The target was an ankyrin repeat domain-containing protein from Bdellovibrionales, possibly just one domain of it: MLKGFNSDVEFDGRTYHVQTEDWGQRNPFLVSRVFLHGAVLRTLKTSYTDVLPEALAKDKQALHLAMELQHQKILDLLLSGKLVN

The starting design was a 65-residue minibinder: MSDFFEQLLKIMRRAYPPKVAKRFVRRFKKSRRRLRKAYGRRRLRAQMLKIFLRLLREQQREEEQ

This is the structural model for those sequences.
């Protein structure tokens, strides 16, 4: 189980918290959540093999890079106003 | 940023036979040059990673037929 990413983002006068987690090989998903005032607004769940070839699905460095990309995509959507209406 | 590029190359060499890795690295270097022209320093890491993962999936699909 890999160390996750956490970010606070200001948009339209509100502070959102974005968290991306690795659930480990027994539950092989990368899960991102967007919070506002402690409530979960959005959840994105992707399997290891949806984002990586099978040859790399157990490679810790490759998984951590995939987590980083997923986290950045959500931050970009949030800052562009496309994630929350 | 060359350090990040080398990290990606090490992953390829670790996971794939040398012939497969060498072919991939050639394609990835071409894409990296285009990205550096298009983005400069801004968001280059995320774009490189996006292209890296996309090329990996394309290569796997080509090998499986």
């Amino acid at each position: 189980m890999l160390k996750g990413f956490n970010s606070d983002v200001e948009f339209d006068g509100r502070t959102y918290h974005v968290q991306t987690e690795d659930w480990g090989q027994r539950n092989p998903f990368l899960v991102s959540r967007v919070f506002l005032h402690g409530a979960v607004l959005r959840t994105l769940k992707t399997s290891y093999t949806d984002v990586l070839p099978e040859a790399l699905a157990k490679d810790k460095q490759a998984l951590h890079l995939a987590m980083e990309l997923q986290h950045q995509k959500i931050l970009d959507l949030l800052l562009s106003g496309k994630l929350v209406n | 940023m060359s350090d990040f590029f080398e990290q990606l190359l090490k992953i390829m060499r670790r996971a794939y036979p040398p012939k497969v890795a060498k072919r991939f690295v050639r394609r990835f270097k071409k894409s990296r040059r285009r990205l550096r022209k298009a983005y400069g320093r801004r968001r280059l890491r995320a774009q490189m990673l996006k292209i890296f993962l996309r090329l990996l999936r394309e290569q796997q699909r080509e090998e499986e037929q």

The site on the target comprised helical residues D50, V51, Q61, A62, L65, A66, E68 and L69, and loop residues L52, P53, E54, A55, L56 and D59. All structures and binding effects described here were computed, and none was measured at the bench.

The first mutant was L53F, in binder helix 3. The starting design had no reliable pose, so L53 had no assignable contacts. Upon this change, the complex was predicted to form far more readily. F53 lay against target L52, L65, A66 and L69, suggesting that the ring anchored the binder in a hydrophobic patch. This became the current lead.

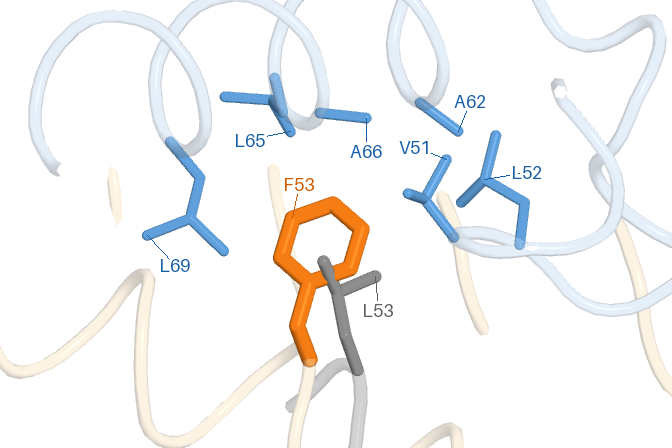
L53F beside target V51, L52, A62, L65, A66 and L69, with the old side chain gray, the new one orange and target residues blue. In every panel, a dashed line is a polar contact in that particular model; the text goes by what most predictions agree on, which may be fewer bonds.

I11T/Y16H/R45K/K50G altered four binder positions. I11 in helix 1 had touched target L56, Q61 and A62, and loop residue Y16 target A55 and L56. In helix 3, R45 had formed a salt bridge with target E68, and K50 had grazed target L69. Against the current lead, the prediction was a far poorer binder. No dependable pose remained, perhaps partly because threonine weakened the nonpolar packing at position 11.

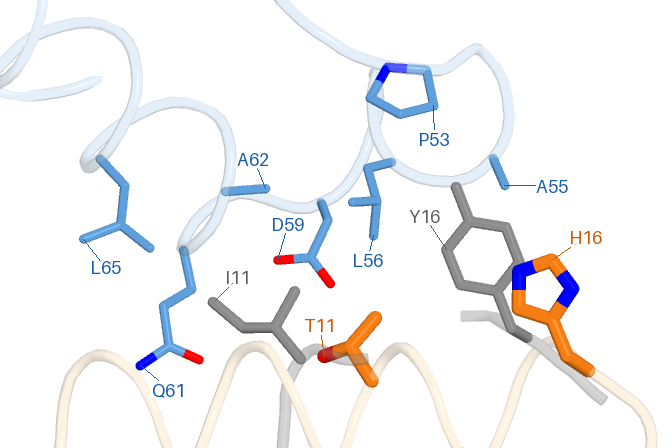
I11T and Y16H near target P53, A55, L56, D59, Q61, A62 and L65.

Q7L/I11L changed helix 1, where Q7 had brushed target Q61 and I11 had met target L56, Q61 and A62. With this pair, the modelled binder held the target more firmly. L7 packed against target Q61 and L65, and L11 kept target L56 and A62, although binder R14 lost its hydrogen bond to target Q61. Added hydrophobic contact plausibly outweighed that loss. Both changes were carried forward.

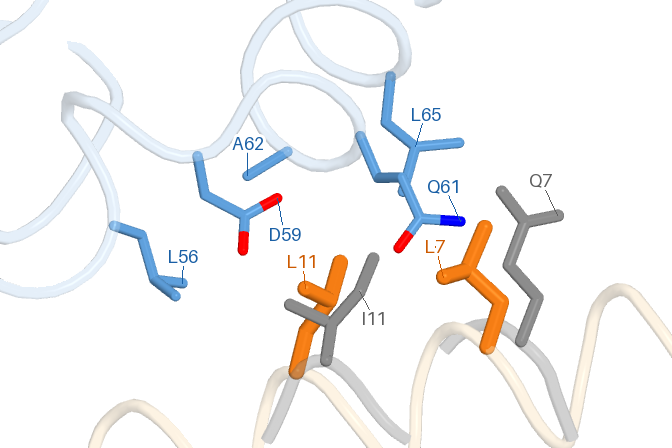
Q7L and I11L with target L56, D59, Q61, A62 and L65.

R45A/L49Q replaced the arginine paired with target E68 and a helix 3 leucine resting on target L65 and E68. Modelled with the target, this mutant seemed a much weaker binder. It found no settled pose. Losing the charge pair, placing an amide against a hydrophobic surface, or both could have been responsible.

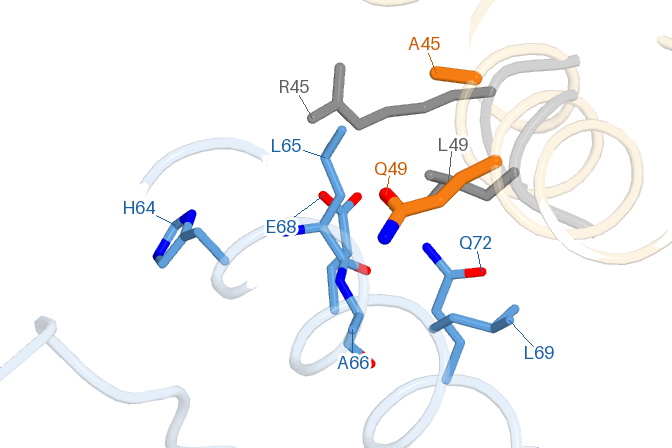
R45A and L49Q laid onto the earlier pose, with target H64, L65, A66, E68, L69 and Q72.

In L7M/L8E/R14S/Y16A, L7 had contacted target Q61 and L65, while R14 had leaned on target L56 and paired with target D59. L8 and Y16 had only skimmed target L65 and P53, respectively. The computed complex formed far less readily. M7, E8 and A16 made no lasting contact, and S14 hardly reached target Q61. New contacts elsewhere, including binder A46 with target Q72, suggested that the binder had shifted as helix 1 lost packing and its salt bridge.

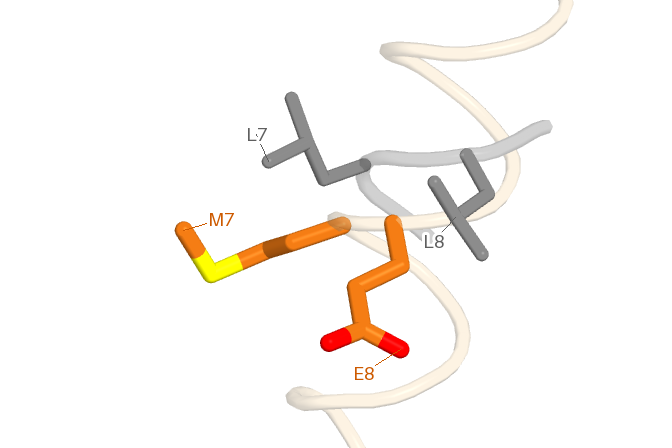
L7M and L8E, with the old binder laid onto the new pose and no target residue within drawing range.

L7Y/K10Y/R45S/F53Y replaced L7, on target Q61 and L65; K10, just reaching target Q61; R45, paired with target E68; and F53, in the hydrophobic patch. These changes were predicted to leave a far poorer binder. The pose became uncertain. Burying a hydroxyl at position 53 may have been costly, but that could not be separated from the other changes.

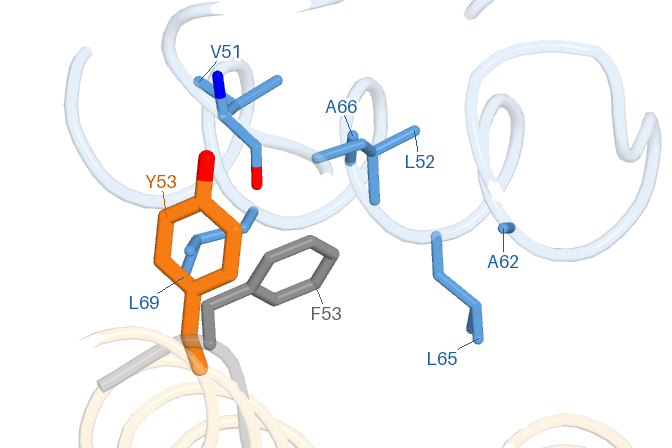
F53Y laid onto the earlier pose, among target V51, L52, A62, L65, A66 and L69.

Y16F removed the hydroxyl from a binder loop residue that had grazed target P53. The modelled binder held the target about as firmly. F16 made no persistent contact, consistent with a peripheral role in this pose, and the current lead stood.

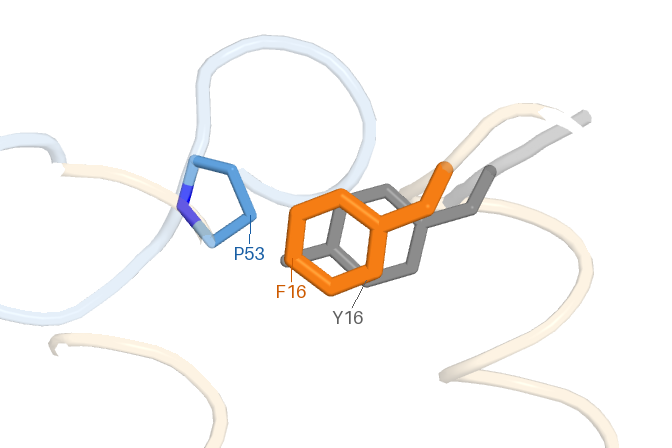
Y16F beside target P53.

In L8D/R45P/A46F/K50V, L8 and K50 had brushed target L65 and L69, respectively, R45 had paired with target E68, and A46 had lacked a regular partner. In the model, this mutant appeared a much weaker binder. No reliable pose emerged. Proline could not keep the salt bridge and may have distorted helix 3, though its effect was not isolated.

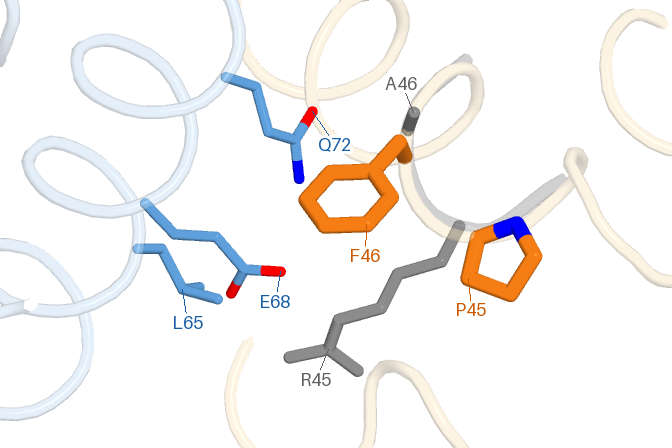
R45P and A46F laid onto the earlier pose, with target L65, E68 and Q72.

F53W enlarged the ring seated against target L52, L65, A66 and L69. Upon this change, the predicted complex formed far less readily. W53 retained those partners and added target V51, so lost contacts were not the explanation. The bulkier indole may have fitted the patch less comfortably.

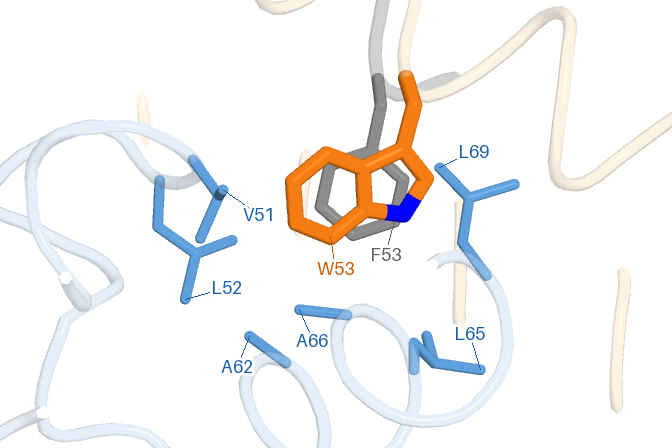
F53W among target V51, L52, A62, L65, A66 and L69.

Y16F/R42Q/I51T/L56M combined the loop change with three in helix 3. Binder Y16 had skimmed target P53 and binder L56 had rested on it, while R42 and I51 had no stable target contact. The prediction was a better binder. M56 reached target L52 as well as P53, and the other new residues stayed clear. Binder R14 gained packing against target D59, while F4 left target L65. Methionine's reach was a plausible but unproven contributor. All four changes entered the current lead.

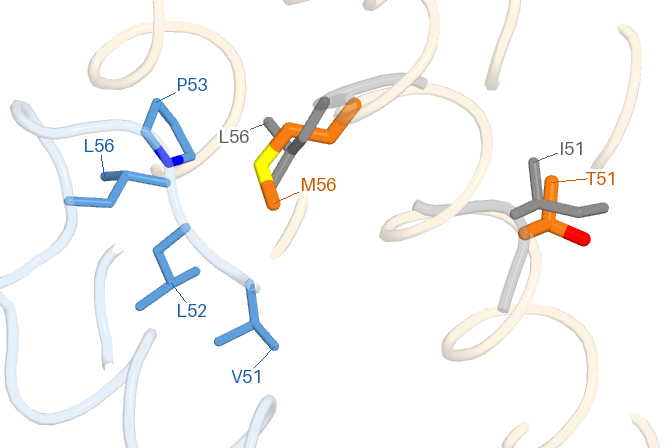
L56M and I51T with target V51, L52, P53 and L56.

E64R reversed a charge at the end of helix 3, where E64 had made no lasting target contact. With it, the modelled binder held the target less firmly. R64 also found no partner, and binder F4 regained target L65, so the contacts did not explain the decline.

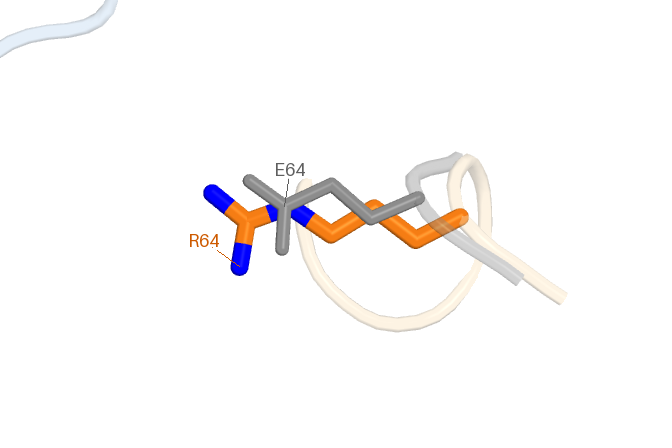
E64R, with no target residue near enough to draw.

R14K/A15L/A46N/L49H replaced R14, paired with target D59; A15, on target L56; A46, grazing target Q72; and L49, against target L65, E68 and L69. Modelled in complex, the mutant seemed a far weaker binder. It could not be placed reliably. A polar ring at position 49 or crowding at position 15 might have contributed.

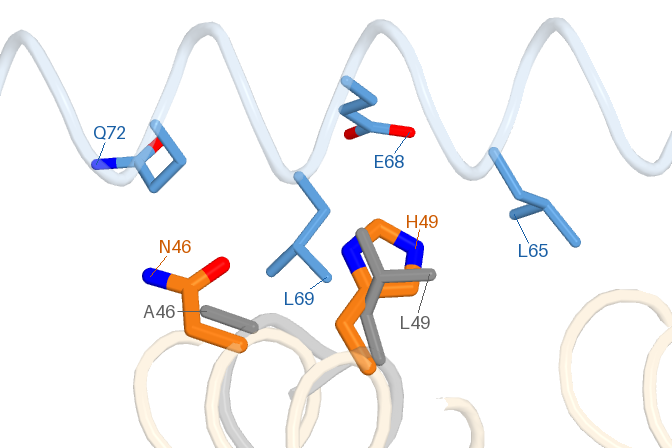
L49H and A46N near target L65, E68, L69 and Q72.

In L11I/R32Y/L49I/M56V, L11 had touched target L56 and A62; L49 target L65, E68 and L69; and M56 target L52 and P53. R32 in helix 2 had been outside the interface. The computed complex formed more readily. I11 added target Q61, I49 kept target L65 and L69, V56 met target P53 and L56, and Y32 stayed clear. Binder F4 gained target L65, A15 gained target A55, and R14 hydrogen-bonded to target Q61, while L7 and K10 lost contacts. The beta-branched side chains may together have reseated the helices. This mutant became the current lead.

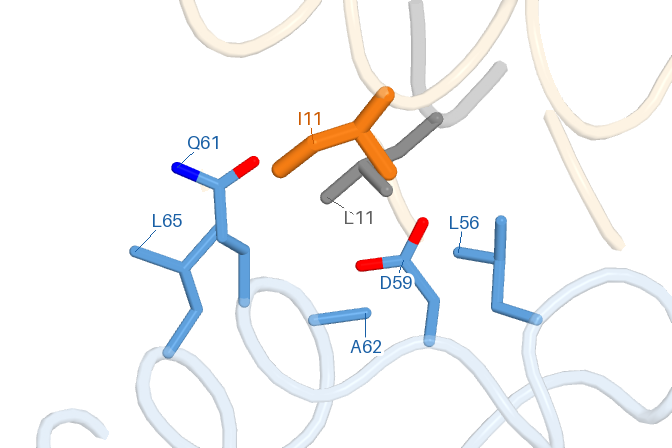
L11I with target L56, D59, Q61, A62 and L65.

F4V/F53L/R57Q/Q60N shrank four contacting side chains. F4 had rested on target L65; F53 on target L52, P53, L56, A62 and A66; and R57 on target P53. Q60 had hydrogen-bonded to target E54 and the A55 backbone. The changes were predicted to leave a far poorer binder. L53 kept only target L52, V4 and N60 made glancing contacts, and Q57 still met target P53. An underfilled patch and missing hydrogen bonds were likely causes.

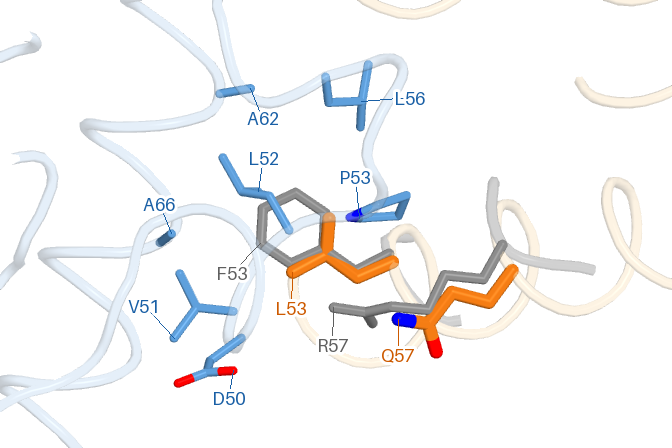
F53L and R57Q with target D50, V51, L52, P53, L56, A62 and A66.

R27K/F52L changed a helix 2 arginine without a target partner and a helix 3 ring lying on target L56. The modelled binder held the target less firmly. Neither new residue made lasting contact, binder A15 left target A55, and the Q60 hydrogen bond with target E54 moved to that residue's backbone. Looser packing on the target loop may have mattered, but neither change was isolated.

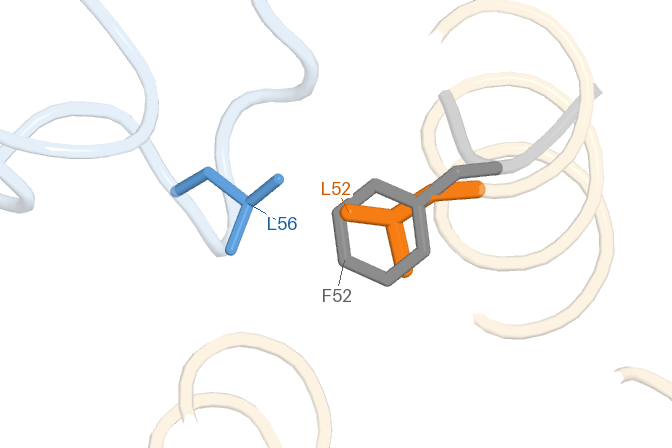
F52L beside target L56.

F16Y restored the hydroxyl to the loop residue, which now rested on target A55. In the model, this mutant seemed a weaker binder. Y16 touched target A55 and L56, but binder I11 lost target L56 and A15 lost target A55, amid other shifts. With the loop now closer, the hydroxyl may have disturbed neighbouring packing.

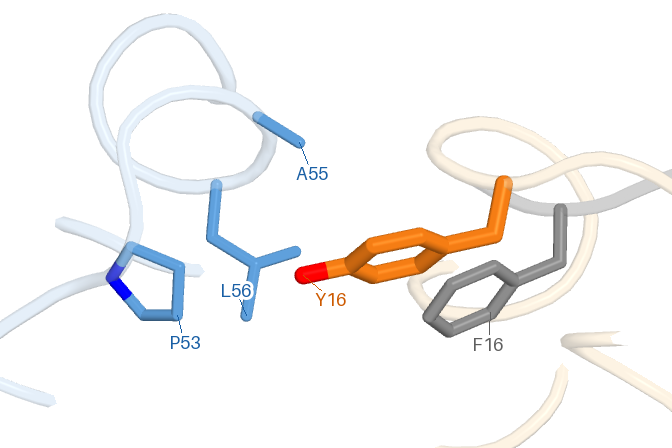
F16Y beside target P53, A55 and L56.

In F28L/A46M, F28 in helix 2 had been off the interface and A46 had just reached target L69. The complex was predicted to form less readily. L28 stayed clear, while M46 lay against target E68, L69 and Q72. Binder I49 traded target L69 for E68, and helix 1 contacts shifted. Methionine may have displaced the binder, or F28L may have loosened its fold.

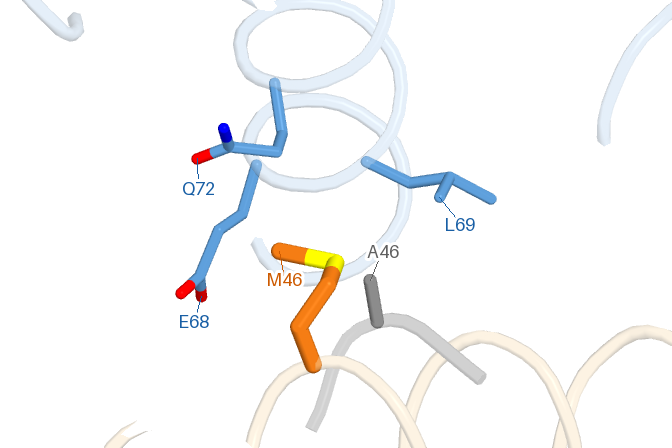
A46M with target E68, L69 and Q72.

F16M/F52L replaced the rings on target A55 and L56, respectively. Against the current lead, predicted binding was about unchanged. Neither new side chain kept a persistent contact, suggesting that both rings were dispensable and that F52L alone need not explain the decline with R27K/F52L. The current lead stood.

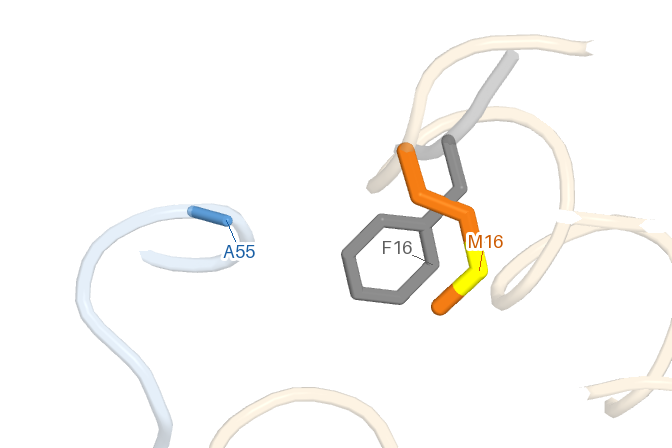
F16M beside target A55.

The best design came from L11I/R32Y/L49I/M56V. It differed from the start by Q7L/Y16F/R32Y/R42Q/L49I/I51T/L53F/L56V and was predicted to bind far better, with a confidently modelled interface.

Its sequence was: MSDFFELLLKIMRRAFPPKVAKRFVRRFKKSYRRLRKAYGRQRLRAQMIKTFFRLVREQQREEEQ

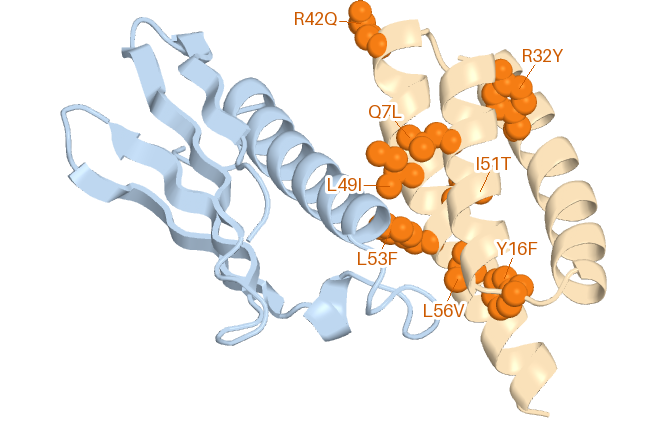
The final complex, with the target pale blue, the binder pale orange and side chains that differ from the start as orange spheres.

The predictions favored, above all, phenylalanine at binder position 53, seated among target L52, P53, L56, A62 and A66; leucine and tryptophan were both far poorer there. Around it, they favored nonpolar side chains: F4 on target L65, I11 on target L56, Q61 and A62, I49 on target L65 and L69, and V56 on target P53 and L56. At the rim, the best design kept R14 and R45 paired with target D59 and E68, and Q60 hydrogen-bonded to target E54 and A55, although these were only ever changed alongside other positions. The rings at binder positions 16 and 52 appeared replaceable, but tyrosine at 16 was disfavored in the final pose, and arginine at 64 where it was tried. On the evidence of combined changes, the predictions also favored avoiding polar residues at binder positions 11 and 49, a hydroxyl at 53, proline within helix 3, and the loss of either salt bridge.